Target, the Activator of Hsp90 ATPase homologue 1/2-like C-terminal domain-containing protein from Bacillales (possibly one domain of it): MEVPRQGLLPDIRMMQVVDFPIQKVWEAIATSEGIAAWFMLNDFKPALGHMFFVDASPIGLIPCKVTLIDPPNRLSYEWGKDWLLTFELRDLDGQTELTVVHSGWDVNKVAESGRTHTVAHEKLSLAWTVLINRLVRRAIKK

Starting design, a 64-residue minibinder: VRTNFEFENPELQRSYEALRARERALLEAGDEEGARDVRFFRYLFAFLDGDDPEEALEEARRLA

Predicted starting complex, target first:
Amino acid sequence: MEVPRQGLLPDIRMMQVVDFPIQKVWEAIATSEGIAAWFMLNDFKPALGHMFFVDASPIGLIPCKVTLIDPPNRLSYEWGKDWLLTFELRDLDGQTELTVVHSGWDVNKVAESGRTHTVAHEKLSLAWTVLINRLVRRAIKK
Amino acid sequence: VRTNFEFENPELQRSYEALRARERALLEAGDEEGARDVRFFRYLFAFLDGDDPEEALEEARRLA
Repeated sequence: MEVPRQGLLPDIRMMQVVDFPIQKVWEAIATSEGIAAWFMLNDFKPALGHMFFVDASPIGLIPCKVTLIDPPNRLSYEWGKDWLLTFELRDLDGQTELTVVHSGWDVNKVAESGRTHTVAHEKLSLAWTVLINRLVRRAIKK
Repeated sequence: VRTNFEFENPELQRSYEALRARERALLEAGDEEGARDVRFFRYLFAFLDGDDPEEALEEARRLA
């Protein structure tokens, strides 16, 4: 029996099939240069437990930590104090199914920007559509 | 079209203005691709954390 949670903020989940091989998509999400092209300047290294920063100007440097890495299929890292970003890739006969999940939402929390999670969730639900488009257009279209 | 945005937090405002300055410097150096990249992130962060106009999101979409 599940009790509905008041103020529930669901994970932001996006899935898109892209016309690129899985290794090209993996390079866009799991290298420092790839992440910088669509997301943020950073000192990422693809190693479990690696701690790094992303430059989320104007809000500043955000500490991150790789919590899962299984090339070329899965990457997760903590983003700041509350959030987890998860990327899953599945090979579809030469195309790639990319799934992005932004989790850790809580109506009682405030993000690093000073916005409530509720406000940030609404904005990031829209911003992720833009970020995924940039990933496809800039990070893997060379 | 709105080209500048305001942030309630003074540190965020200063960081945003540094992005604007970086964009101008890249344009003056002839680095149009670099300037476009900085402009994309400037509009995206203005949507996320600045005063919240639809134009910031629309411009970020265009530049993506």

The target site combined a hydrophobic surface (Trp38, Phe39, Pro58, Ile59, Leu124, Leu126, Val130, Leu131) with basic residues (Arg115, Lys123, Arg134, Arg137, Arg138). The binder engaged it mostly through helix 2, where Phe40, Phe41, Leu44, Phe45, Phe47 and Leu48 supplied nonpolar contact and Asp37 formed salt bridges to target Arg134 and Arg138. All structures and binding changes here are computational predictions, not experimental observations.

Round 1 combined p.Tyr16Ile, p.Phe45His, p.Leu48Gln and p.Ala64Leu, and predicted binding was greatly reduced from the starting reference. Binder Phe45 had rested against target Ala56, Ser57 and Pro58, and binder Leu48 against target Lys123 and Leu124. The variant could not be placed reliably. Making these side chains more polar plausibly weakened the hydrophobic face, though no substitution was tested alone.

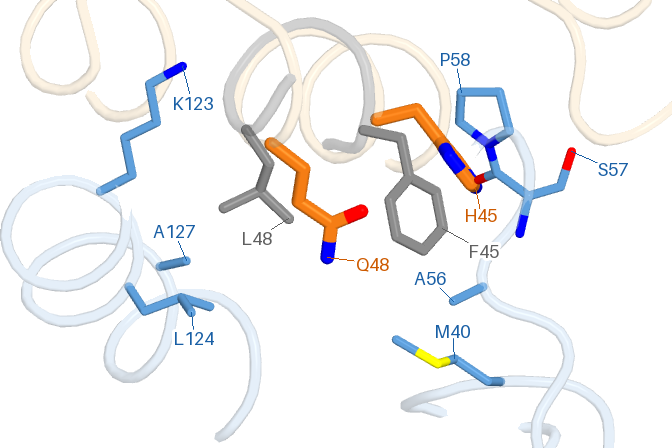
Binder p.Leu48Gln and p.Phe45His near target Pro58, Lys123 and Leu124, with old side chains gray, new ones orange and target residues blue. Dashes in these pictures mark polar contacts in a single prediction; the description keeps to bonds found in a majority of the models.

In round 2, p.Ser15Arg with p.Leu63Ala underperformed in silico. On binder helix 1, Arg15 kept the serine's hydrogen bond to the target's Pro58 backbone and also reached that of Ile59. Binder residue 63 only grazed target Arg134 and Arg138 before and after. These contacts did not explain the loss.

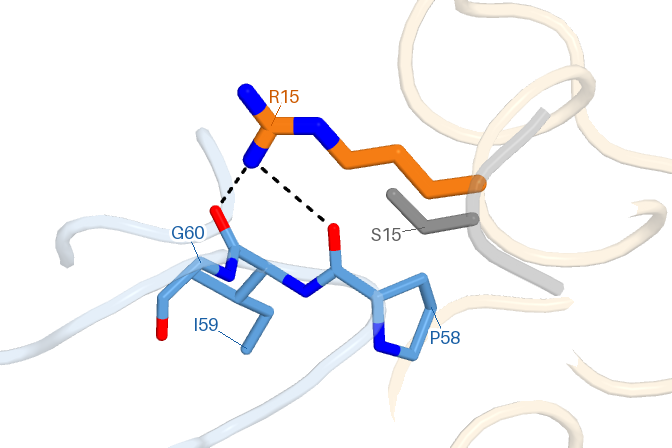
Binder p.Ser15Arg beside target Pro58, Ile59 and Gly60.

Round 3 paired p.Asp37Glu with p.Leu48Asn and was expected to hurt binding badly. No trustworthy complex emerged. Glutamate preserved the charge that had paired with target Arg134 and Arg138, whereas asparagine put a short amide where leucine had met target Leu124. That made position 48 the likelier cause, although the longer acid may also have fitted poorly.

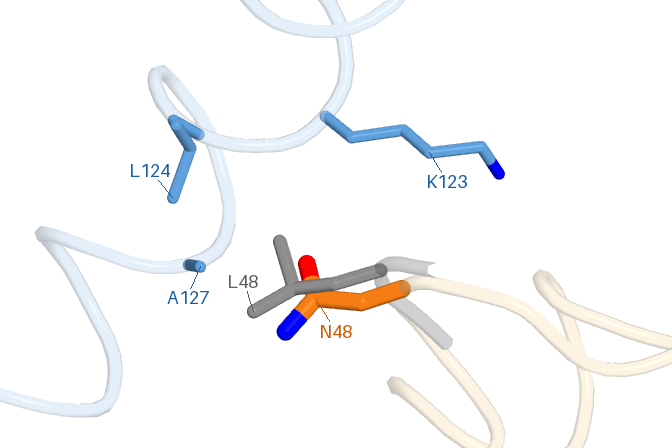
Binder p.Leu48Asn with target Lys123, Leu124 and Ala127.

Round 4 tested p.Asp49Phe alone, and predicted binding was improved. At the end of binder helix 2, aspartate had offered a backbone hydrogen bond to target Arg115. Phenylalanine kept it and laid its ring against target Pro58 and Ile59, while binder Gly50 gained a backbone hydrogen bond to target Lys123. Covering that nonpolar patch probably supplied the benefit. This design became the reference.

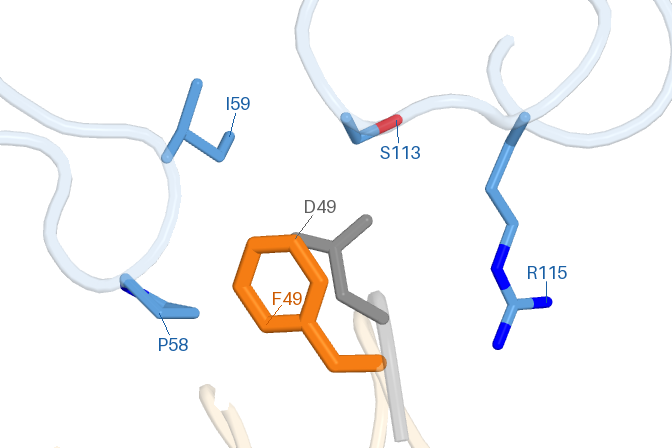
Binder p.Asp49Phe among target Pro58, Ile59, Ser113 and Arg115.

Round 5 introduced p.Leu48Tyr and p.Arg61Glu, which together outperformed the reference in silico. Where leucine had contacted target Leu124, tyrosine also spanned Ser113, Arg115, Ala120 and Lys123, with a hydrogen bond to Ser113 and a backbone one to Arg115. On binder helix 3, Arg61 had leaned on target Val130; glutamate instead hydrogen-bonded to target Asn133 and formed a salt bridge and backbone hydrogen bond with Arg137. Either the broader ring or the better charge match could have helped. Both were carried forward, despite binder Phe41 losing touch with target Trp38.

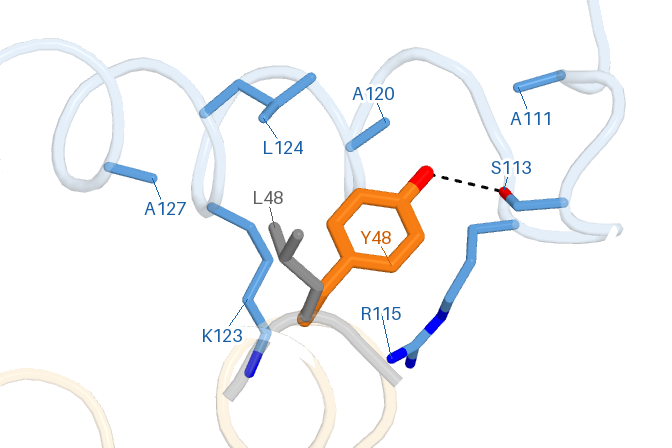
Binder p.Leu48Tyr with target Ser113, Arg115, Ala120, Lys123 and Leu124.

With p.Val1Ser and p.Tyr48Phe in round 6, predicted binding was essentially unchanged. Binder residue 1 had no lasting target contact in either form. Binder Phe48 lost the hydrogen bond to target Ser113, but kept the backbone bond to Arg115 and sat against Lys123, Leu124 and Ala127. The hydroxyl therefore seemed dispensable as long as a ring remained. The reference kept Tyr48.

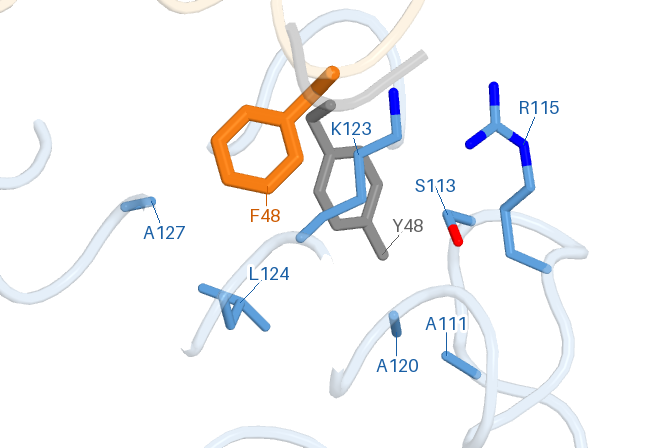
Binder p.Tyr48Phe with target Ser113, Arg115, Lys123, Leu124 and Ala127.

Round 7 brought p.Leu12His, p.Arg20Leu, p.Asp37Ser and p.Phe41Trp, a set that was expected to help. Binder His12 and Leu20 made no persistent target contact. Binder Ser37 exchanged the aspartate's salt bridges for a hydrogen bond to target Arg134. At position 41, phenylalanine had lain against that arginine, whereas tryptophan reached target Phe39 and Leu131; binder Phe40 also picked up Leu131. Fuller hydrophobic packing was a reasonable explanation, but the credit could not be divided. All four entered the reference.

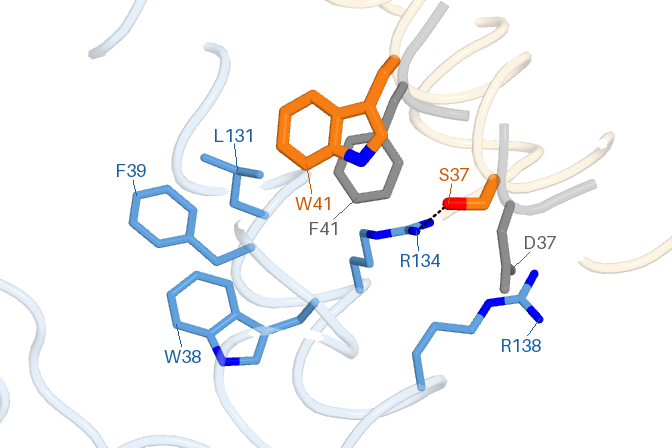
Binder p.Phe41Trp and p.Asp37Ser near target Phe39, Leu131, Arg134 and Arg138.

In round 8, p.Glu61Pro sharply reduced predicted binding. Proline touched target Val130 but gave up the bonds to Asn133 and Arg137, and binder Leu63 lost its backbone hydrogen bond to target Arg138. Lacking an amide hydrogen, proline may also have distorted the end of helix 3.

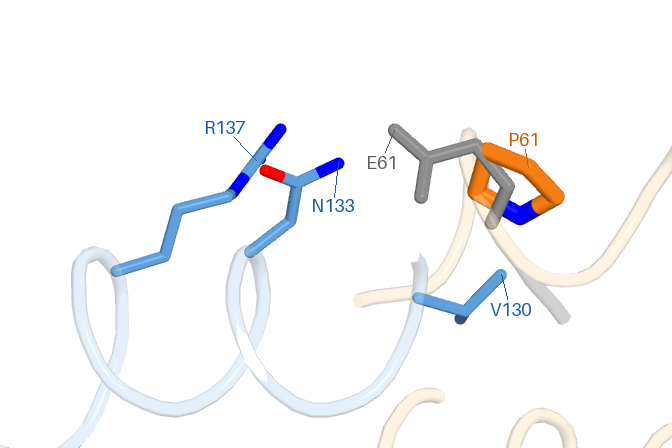
Binder p.Glu61Pro beside target Val130, Asn133 and Arg137.

The round 9 variant, p.Tyr48Asp with p.Pro53Phe, underperformed by a wide margin in silico. Binder Asp48 gained a salt bridge to target Arg115 but surrendered the tyrosine's broad packing. Binder Pro53 had only brushed target Lys123, and phenylalanine there found no stable partner. Charge pairing apparently could not replace the ring, although the substitution in helix 3 may have contributed.

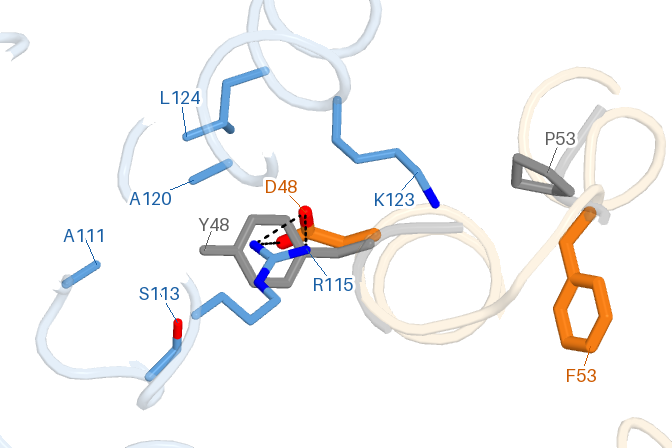
Binder p.Tyr48Asp and p.Pro53Phe with target Ser113, Arg115, Lys123 and Leu124.

Round 10 tried p.Glu28Arg and left predicted binding about the same. Neither side chain at this helix 1 position engaged the target consistently, which probably explained why a charge reversal was tolerated. It was not retained.

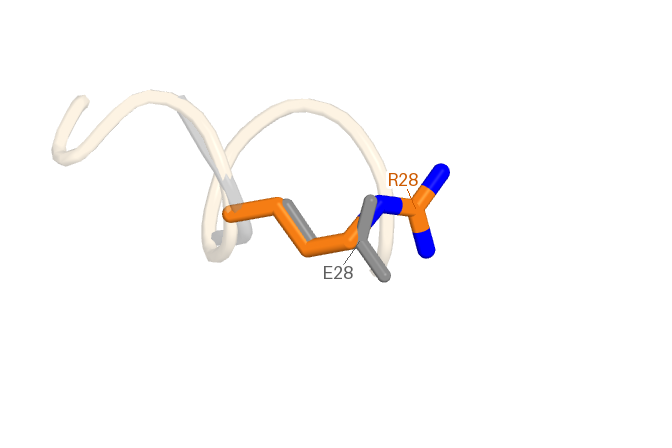
Binder p.Glu28Arg, with no target residue near enough to draw.

After p.Glu61Asp in round 11, predicted binding was effectively unchanged. The shorter acid preserved the hydrogen bond to target Asn133 and the salt bridge and backbone bond to Arg137, while also touching Val130. Either length seemed able to reach these partners, and Glu61 stayed in the reference.

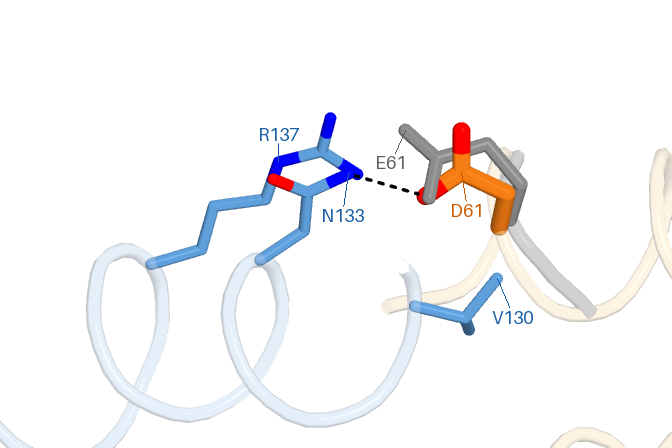
Binder p.Glu61Asp beside target Val130, Asn133 and Arg137.

Round 12 combined p.Arg36Met, p.Phe40Tyr, p.Phe49Leu and p.Glu61Asp, and predicted binding was reduced. Methionine removed a positive charge near target Arg138, but also the contact with it. Binder Tyr40 held on to target Val130 and Arg134, yet both it and binder Trp41 lost target Leu131. Binder Leu49 met target Pro58 in place of the ring's packing with Ile59, Ser113 and Arg115. Since Asp61 had been neutral alone, the cost probably came from the other substitutions.

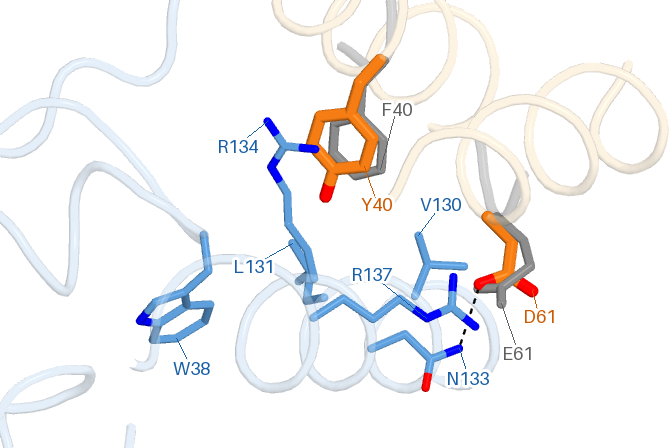
Binder p.Glu61Asp and p.Phe40Tyr near target Val130, Leu131, Asn133, Arg134 and Arg137.

Round 13, with p.Ser15Lys, p.Trp41Phe, p.Tyr48Leu and p.Glu61Arg, was expected to hurt. Binder Lys15 contacted target Pro58 as serine had, and the rest restored starting residues. Binder Phe41 traded target Leu131 for Trp38 and Arg134, binder Leu48 kept only its backbone bond to target Arg115, and binder Arg61 lost the bonds to target Asn133 and Arg137. This fitted the earlier gains without separating their sources.

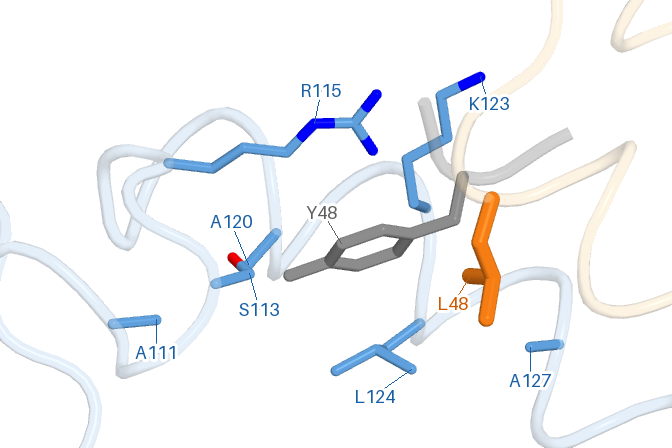
Binder p.Tyr48Leu with target Ser113, Arg115, Ala120, Lys123 and Leu124.

In round 14, p.Arg36Gln and p.Glu61Gln performed on a par with the reference in silico and were not adopted. Binder Gln36 removed the like-charge pairing with target Arg138 and scarcely reached it. Binder Gln61 lost the salt bridge but kept the hydrogen bonds to target Asn133 and Arg137. Those bonds may have mattered more than charge, unless the substitutions offset each other.

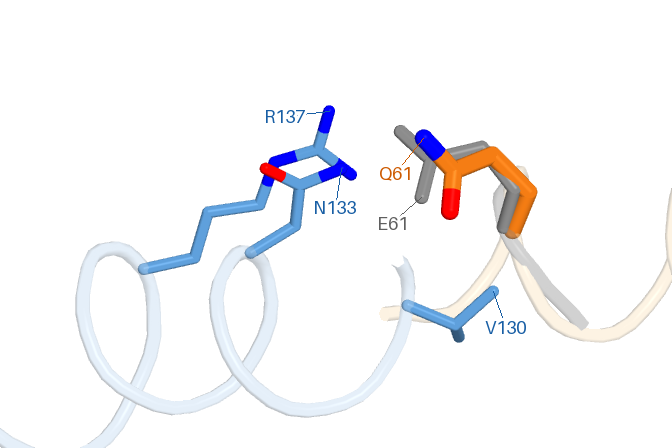
Binder p.Glu61Gln beside target Val130, Asn133 and Arg137.

Round 15 paired p.Ser15Val with p.Ala64Trp, and predicted binding was strongly reduced. Binder Val15 still touched target Pro58. The terminal tryptophan extended alanine's contact with target Arg134 to Asn133, Arg137 and Arg138, but binder Glu61 and Leu63 lost their hydrogen bonds to those added partners. The bulky ring may have displaced more useful interactions, though valine's low helix propensity could also have counted.

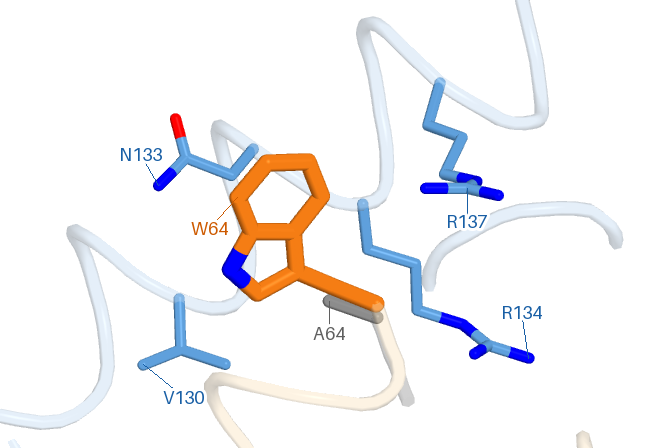
Binder p.Ala64Trp near target Asn133, Arg134 and Arg137.

Round 16 tested p.Phe40Lys with p.Phe47Trp, which underperformed severely in silico. Binder Phe40 had covered target Val130, Leu131 and Arg134, while binder Phe47 lay against target Lys123 and Leu126. No dependable binding mode was found for the variant. Lysine beside nonpolar residues and an arginine was plausibly unfavorable, and tryptophan may have been too large.

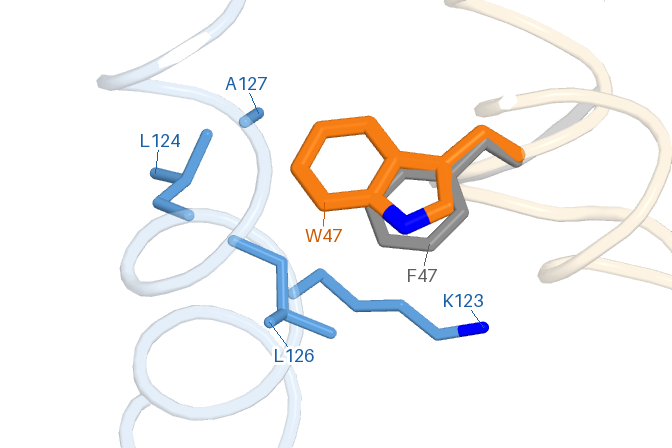
Binder p.Phe47Trp, overlaid on the earlier design's pose, with target Lys123, Leu124, Leu126 and Ala127.

The best design overall came from round 7: VRTNFEFENPEHQRSYEALLARERALLEAGDEEGARSVRFWRYLFAFYFGDDPEEALEEAERLA

It carried p.Leu12His, p.Arg20Leu, p.Asp37Ser, p.Phe41Trp, p.Leu48Tyr, p.Asp49Phe and p.Arg61Glu. Its interface was modelled with confidence, and predicted binding was greatly improved over the start.

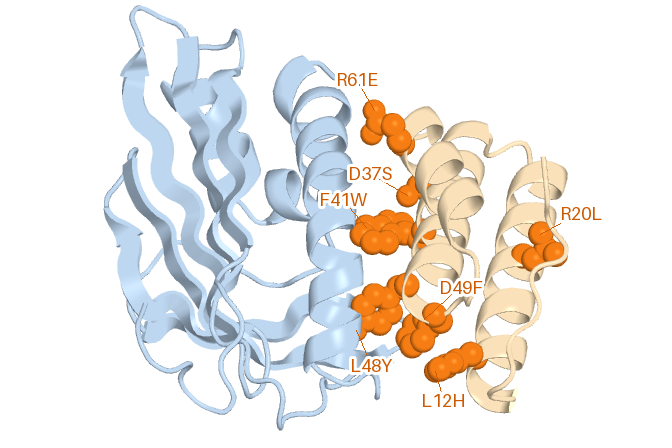
The whole final complex, with the target pale blue, the binder pale orange and side chains that differ from the start as orange spheres.

For this target, the predictions favored an aromatic face on binder helix 2: Phe40 and Trp41 around target Leu131, Phe45 on target Pro58, Phe47 on target Lys123 and Leu126, tyrosine or phenylalanine at 48 beside target Leu124, and Phe49 against target Ile59. Only Phe49 was isolated as a gain. On helix 3, they favored a residue at 61 able to hydrogen-bond with target Asn133 and Arg137, whether glutamate, aspartate or apparently glutamine.

The clearest thing to avoid was proline at binder position 61. On the weaker evidence of combined substitutions, the predictions also disfavored nonaromatic polar residues at 48, more polar replacements for Phe40, bulk at 64 and replacing Ser15. An added salt bridge or hydrogen bond did not ensure better predicted binding, particularly when existing packing or neighboring bonds were lost.